The binder covers a largely helical surface of the DUF3263 domain-containing protein from Thermomonosporaceae, where small hydrophobic side chains lie among histidines, arginines and a few acidic residues.

The target sequence is: MSGPYDTETDVHIEVRDIYASHAKHGVMRARTHHLITRVCAEHGLELGEYDREVLRWLARQPPERVQVIADLIDRASAAARDRA

The starting minibinder, 93 residues long, is: NSNRKLSLEEVAEIIEEYARVGVALVVRDVRANRGQTVEQYAADSLESLLFLIEEDEDLELFYAENPGGKEAVKAALRRAFQAYLEEAKKELA

Co-folded model of the target and the binder:
Amino acid sequence: MSGPYDTETDVHIEVRDIYASHAKHGVMRARTHHLITRVCAEHGLELGEYDREVLRWLARQPPERVQVIADLIDRASAAARDRA
Amino acid sequence: NSNRKLSLEEVAEIIEEYARVGVALVVRDVRANRGQTVEQYAADSLESLLFLIEEDEDLELFYAENPGGKEAVKAALRRAFQAYLEEAKKELA
């Protein structure tokens, strides 16, 4: 289920597999990074070197927060299509 | 903080898990038909993994104790990733 989200628990349900029993910090970062890079790729965003650096930094944040950001990108794209 | 001395087997297990997860994400993206080729998804996944494993806190002591360890780990990750990818491509074909 996607946003909008009212609580962290709503988001946690969507990202709970990142917290799987074998997750280590680096593996969790890889899965978290994928949340945002997937959305960028789905919308055809060209990423410069600094963009990629920022996304790697973002992957160090809690997966719930990154999922919210990814969902905002999805919804912003949809909103732009509806208003244009 | 989980900095402890890892055996070489434990280091290898970390590398293998990165590779397995990275390829599993490629497979998921291919099956979701998200508009890129398997090669594009794989290149992006591997680039990300190489950066992330270099900064993995669980490997910090190993890197500190083993000059050239970062390059050895990255090389092993490339090989493991490619092996998993080739197996996955057979199942996607």
């Amino acid at each position: 289920m996607s946003g909008p989200y009212d609580t962290e628990t709503d988001v946690h349900i969507e990202v709970r597999d990142i917290y799987a029993s074998h997750a280590k910090h680096g593996v969790m970062r890889a899965r978290t990074h994928h949340l945002i890079t997937r959305v960028c790729a789905e919308h055809g965003l060209e990423l410069g070197e600094y963009d990629r650096e920022v996304l790697r930094w973002l992957a160090r944040q809690p997966p719930e927060r990154v999922q919210v950001i990814a969902d905002l990108i999805d919804r912003a794209s949809a909103a732009a299509r509806d208003r244009a | 903080n989980s900095n402890r001395k890892l055996s070489l087997e434990e280091v290898a297990e970390i590398i293998e898990e990165y590779a397995r997860v990275g390829v599993a994400l490629v497979v998921r993206d291919v099956r979701a038909n998200r508009g890129q080729t398997v090669e594009q998804y794989a290149a992006d996944s591997l680039e990300s993994l190489l950066f992330l494993i270099e900064e993995d806190e669980d490997l910090e002591l190993f890197y500190a104790e083993n000059p050239g360890g970062k390059e050895a780990v990255k090389a092993a990750l490339r090989r493991a990733f490619q092996a998993y990818l080739e197996e996955a491509k057979k199942e996607l074909a």

All structures and binding outcomes here are predictions, with no measured affinities behind them. The binder starts with its first two helices against the target, helped by the loop between them and a glutamate on helix 3.

Computationally, the first mutant, D44L, binds more favorably than the starting design. Asp44 on binder helix 2 has no steady partner, whereas leucine rests against target Ala41, plausibly covering a small hydrophobic patch. Binder Asp29 and Tyr41 also gain contacts with target Arg38, and binder Gln36 with target Glu42. Leu44 is carried forward.

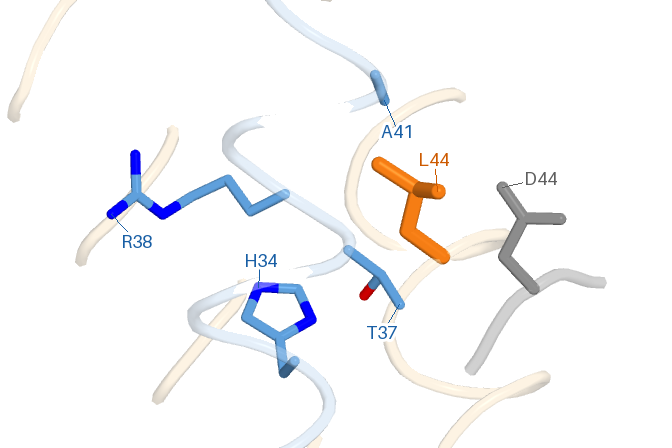
D44L, with the old side chain gray, the new one orange, and target His34, Thr37, Arg38 and Ala41 blue. These views use one predicted model apiece and draw its polar contacts as dashes; only those that persist from model to model count as bonds in the text.

R34L+L52R is likely a looser binder than the best design so far. In the binder's loop, leucine gives up Arg34's salt bridge to target Glu42. On helix 2, the new arginine loses Leu52's contact with target His33 and sits beside the positive target Arg29. Either substitution could be responsible, and neither is kept.

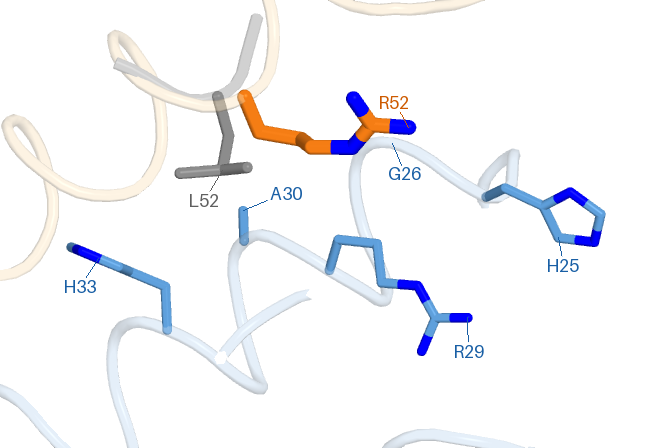
L52R beside target Gly26, Arg29, Ala30 and His33.

L44E leaves the predicted hold on the target looser. The glutamate trades contact with target Ala41 for a salt bridge to target Arg52, the pose shifts, and the neighboring contacts that arrived with leucine disappear. The new charge pair apparently cannot make up for that packing, so Leu44 stays.

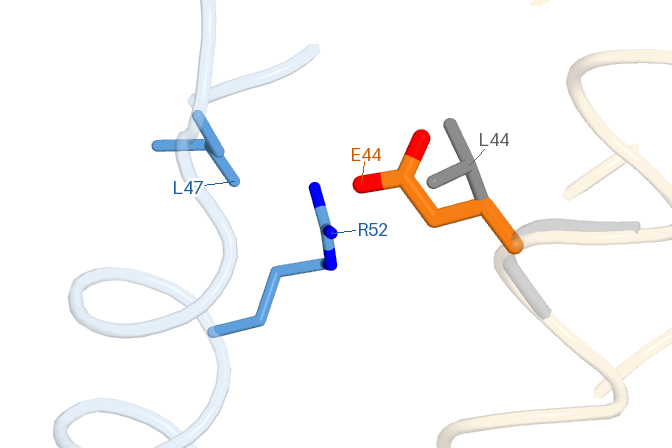
L44E near target Leu47 and Arg52, with the old binder laid onto the new pose.

For L49S, the computed result is a large gain in binding. Both side chains, on helix 2, only graze target Ala30, so direct contact does not explain it. Elsewhere, binder Glu17, Tyr18 and Arg34 settle against target Val27, Ala30 and Arg38 respectively, perhaps because the helices seat differently. Ser49 joins Leu44.

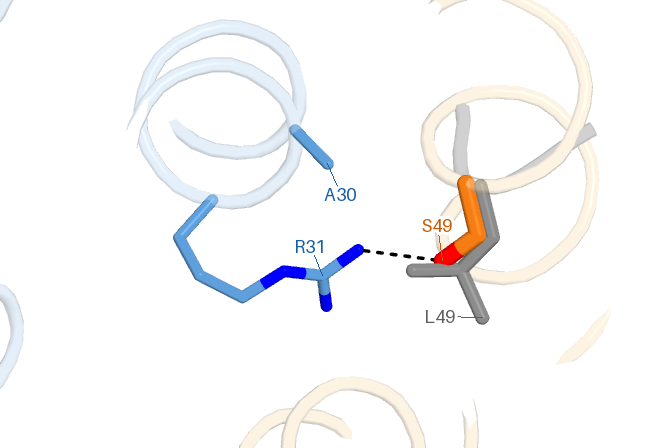
L49S near target Ala30 and Arg31.

Following R34Q, the binder is expected to bind much less tightly. Its loop arginine lies along target Arg38 and Glu42 and pairs with the glutamate, while the shorter, neutral glutamine hardly reaches either. That interaction seems to outweigh any repulsion between the arginines, and Arg34 is retained.

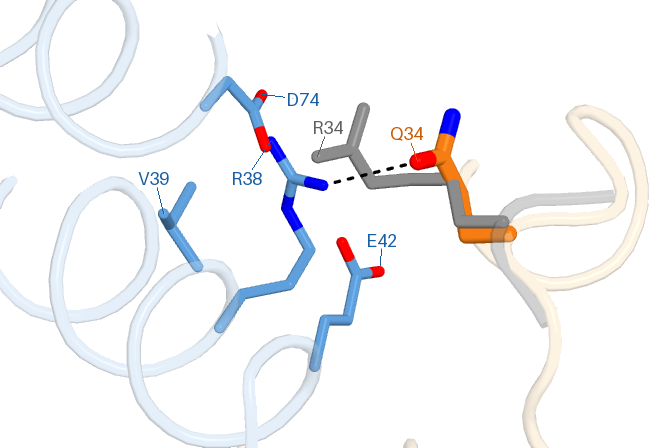
R34Q with target Arg38, Val39, Glu42 and Asp74.

In the calculation, the E47G mutant binds comparably to the best design so far. Glu47 on helix 2 only brushes target Arg52, and glycine has no steady partner, so there seems little to lose here. The substitution is not adopted.

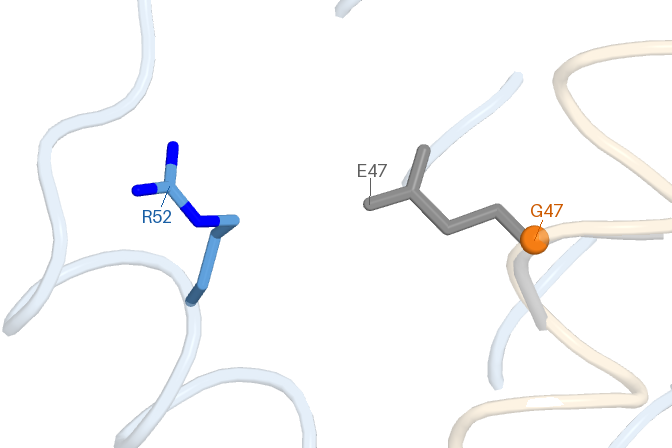
E47G near target Arg52.

R34L alone likely makes a far looser binder. Leucine cannot form the loop's salt bridge to target Glu42, which may be the reason, but the mutant cannot be placed reliably enough to read its contacts. Arg34 stays.

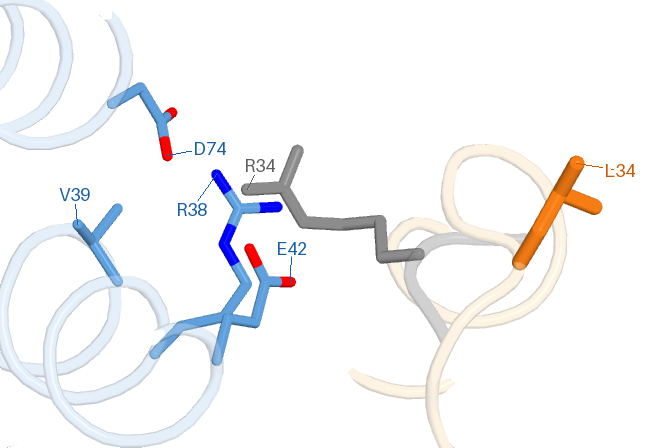
R34L with target Arg38, Val39, Glu42 and Asp74.

R34S+S45L leaves the modelled grip much weaker. It removes the same loop arginine and enlarges a helix 2 serine that only skims target His34. No dependable pose emerges, and the leucine's effect cannot be separated from the loss of arginine. Both are discarded.

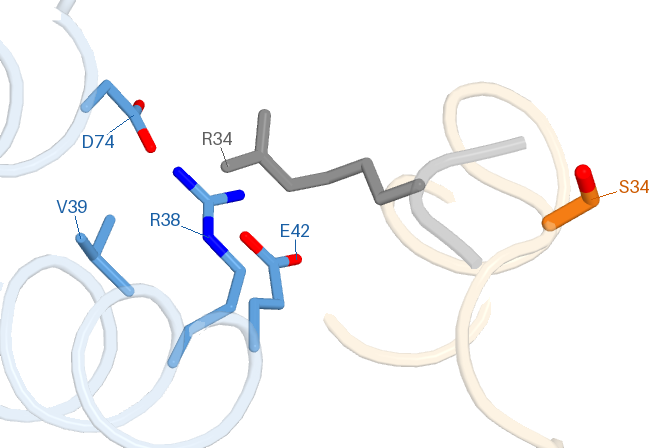
R34S near target Arg38 and Glu42, with the mutant laid onto the earlier design's pose.

For E55H, the prediction is a large loss of binding. Glu55 on helix 2 forms salt bridges with target Arg56 and Arg60, and a mostly neutral histidine would be a poor substitute at such a basic patch. This is inferred from the old contacts, since the mutant's placement is uncertain. Glu55 remains.

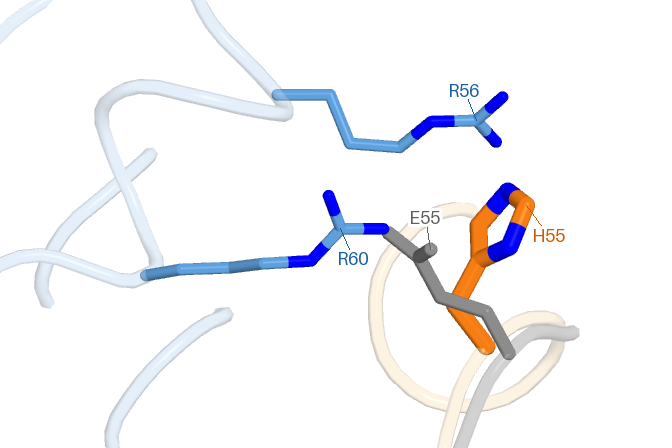
E55H near target Arg56 and Arg60, with the mutant laid onto the earlier design's pose.

With R34A, the binder is predicted to hold the target far less tightly. Alanine makes no lasting contact, and nearby binder Gln36 also lets go of target Glu42. Polar, hydrophobic and small replacements have all fared badly, suggesting that this position needs arginine's charge and reach. Arg34 is kept.

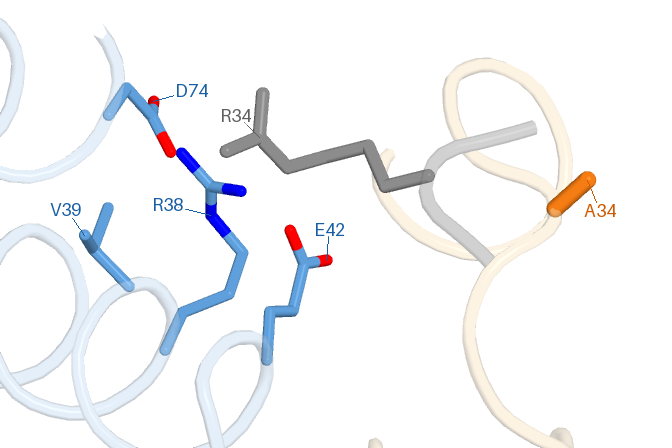
R34A with target Arg38, Val39, Glu42 and Asp74.

Computationally, R28K+Q36L binds more favorably than the best design so far. Lysine on helix 1 preserves the salt bridge to target Asp17. In the loop, leucine keeps glutamine's contact with target Glu42 and extends to Ala41, while binder Ser48 gains a hydrogen bond to the backbone of target His34. Added hydrophobic cover is a plausible explanation, though neither substitution is tested alone. Both are carried forward.

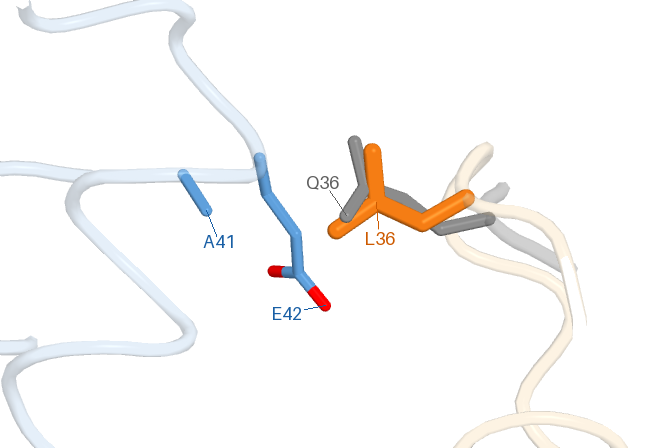
Q36L beside target Ala41 and Glu42.

S49A is likely on par with the best design so far. Alanine, like serine, scarcely meets target Ala30. The hydroxyl therefore looks dispensable, and the earlier gain here probably came from removing leucine's bulk. Ser49 stays.

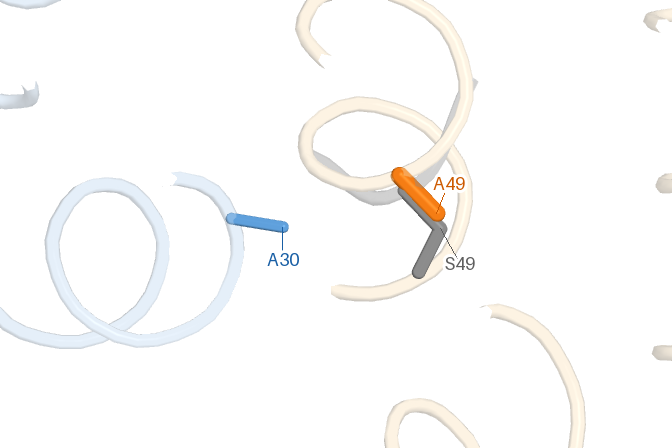
S49A near target Ala30.

F51Y leaves the predicted hold about as it was. The helix 2 ring still lies against target Arg56, and tyrosine also reaches target His33 without evident benefit. Either aromatic seems to suit the arginine, and Phe51 is retained.

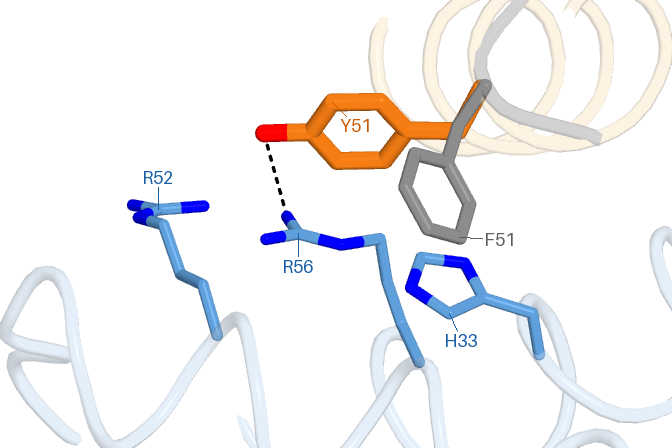
F51Y with target His33, Arg52 and Arg56.

For E17Y, the computed result is a loss of binding. Glu17 on helix 1 rests on target Val27, whereas tyrosine makes only glancing contact with target Ser21, His22 and Val27. Binder Tyr18 loses target Ala30, and binder Val21 loses target Val27 and Arg31, so the bulky ring may unseat this stretch of helix. It is not kept.

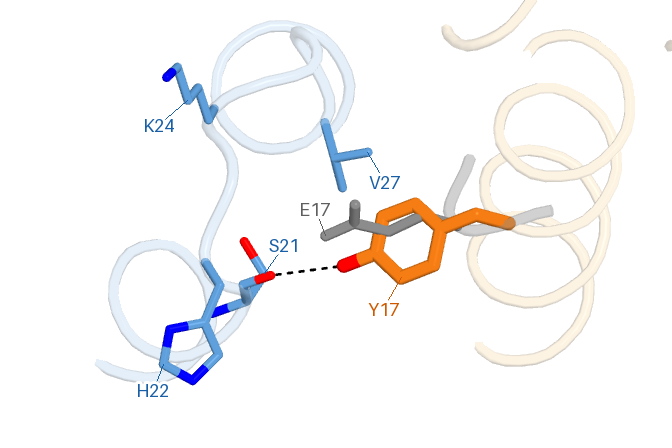
E17Y with target Ser21, His22, Lys24 and Val27.

Following D29Q+E57A, binding is expected to weaken. Asp29 on helix 1 hydrogen bonds to target His34 and pairs with target Arg38, but glutamine merely leans on that arginine. Alanine on helix 3 removes Glu57's salt bridge to target Arg29. Each takes a negative charge away from a basic surface, so either may contribute, and both are dropped.

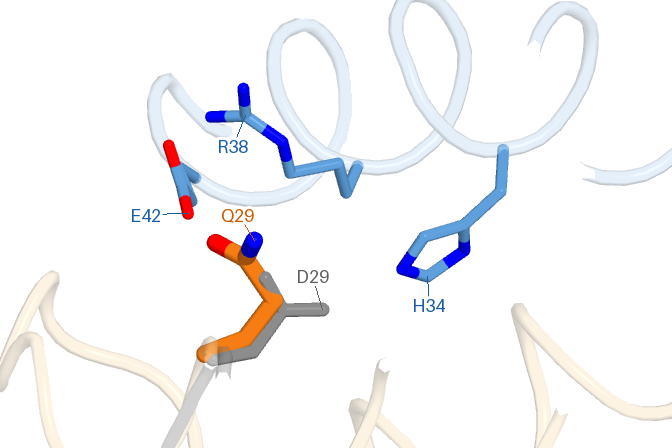
D29Q near target His34, Arg38 and Glu42.

In the model, S48E+F51S binds far less favorably than the best design so far. On helix 2, Ser48 hydrogen bonds to target His33 and the backbone of His34; the larger glutamate bonds to target His34 and Thr37 instead. Serine at binder position 51 gives up most of the ring's contact with target Arg56. The two effects cannot be separated, and neither substitution is adopted.

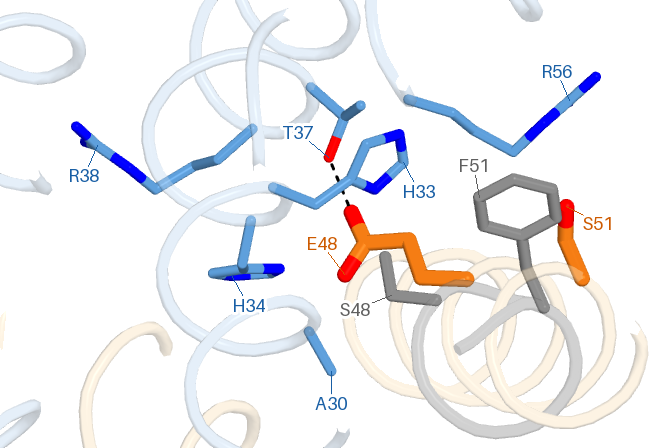
S48E+F51S with target His33, His34, Thr37 and Arg56.

E17K likely binds about as well as the best design so far. Lysine exchanges contact with target Val27 for a hydrogen bond to the backbone of target Ser21. Since either charge is tolerated and tyrosine is disfavored, flexibility may matter more than charge here. Glu17 remains.

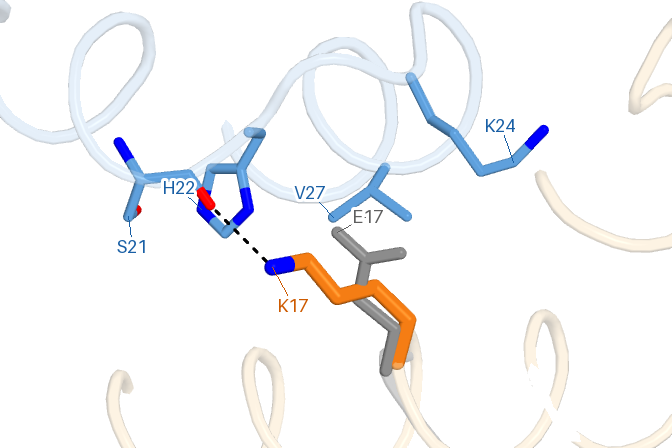
E17K with target Ser21, His22, Lys24 and Val27.

L25R leaves the predicted hold far looser. Both side chains, on helix 1, lie against target Arg31 and His34, so the partners alone do not explain it. A reasonable inference is that a positive charge is costly to bury beside the target's arginine, where leucine offers a nonpolar surface. Leu25 stays.

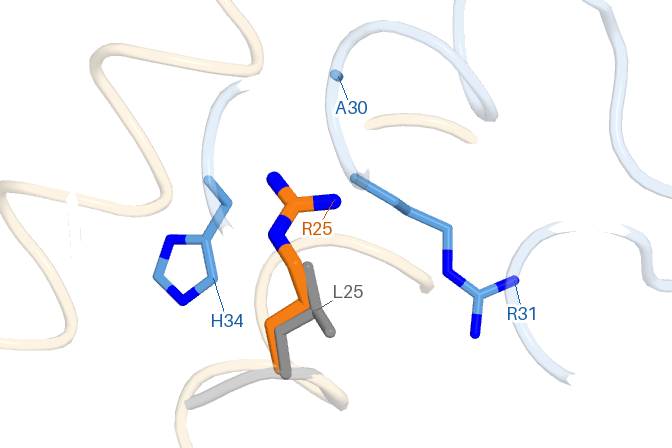
L25R beside target Ala30, Arg31 and His34.

For L52G, the prediction is a gain in binding. Leu52 on helix 2 contacts target Arg29, Ala30 and His33, while glycine only skims target Gly26 and Ala30. However, binder Leu44, Glu47 and Phe51 now reach target Thr37, His33 and Ala59 respectively. Removing the side chain may let the helix settle closer, despite glycine's usual cost to helix stability. Gly52 is kept.

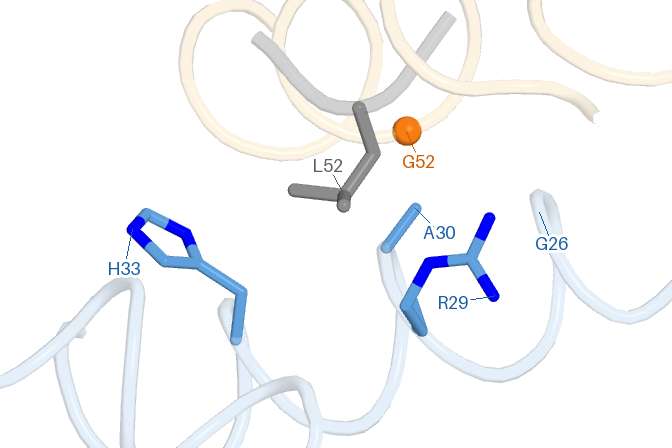
L52G with target Gly26, Arg29, Ala30 and His33.

The best design overall is R28K+Q36L+D44L+L49S+L52G, which has a confidently modelled interface and is predicted to bind far better than the start.

Its sequence is: NSNRKLSLEEVAEIIEEYARVGVALVVKDVRANRGLTVEQYAALSLESSLFGIEEDEDLELFYAENPGGKEAVKAALRRAFQAYLEEAKKELA

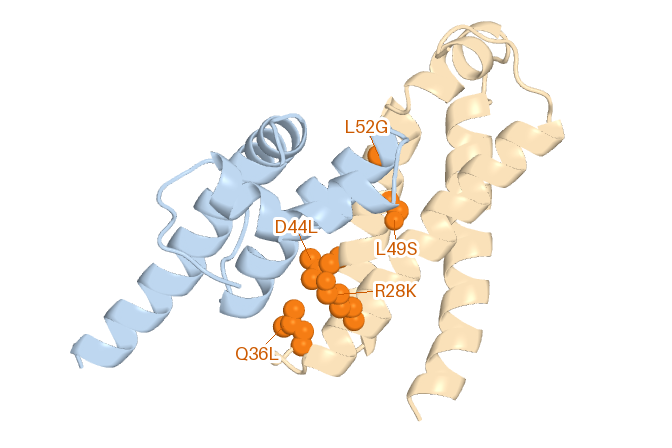
The final complex, with the target pale blue, the binder pale orange and side chains that differ from the start as orange spheres.

The predictions favor a binder that combines close helix packing with complementary charges. The clearest preferences are for binder Arg34 opposite target Glu42, binder Glu55 by target Arg60, and nonpolar binder Leu25 against target Arg31 and His34. Leucine at binder position 44 suits target Thr37 and Ala41 better than an acid does. Paired substitutions give less direct support to binder Leu36, acids at 29 and 57, a small serine at 48 and an aromatic ring at 51. Binder Tyr18 and Val21 cover target Val27 but are never varied, and either lysine or arginine at binder position 28 pairs with target Asp17.

Small residues are favored at binder positions 49 and 52, where leucine appears to get in the way. The changes to avoid, on these predictions, are arginine at 25, a bulky ring at 17, replacing Arg34, and stripping away the acids that face the target's Arg29, Arg38 and Arg60.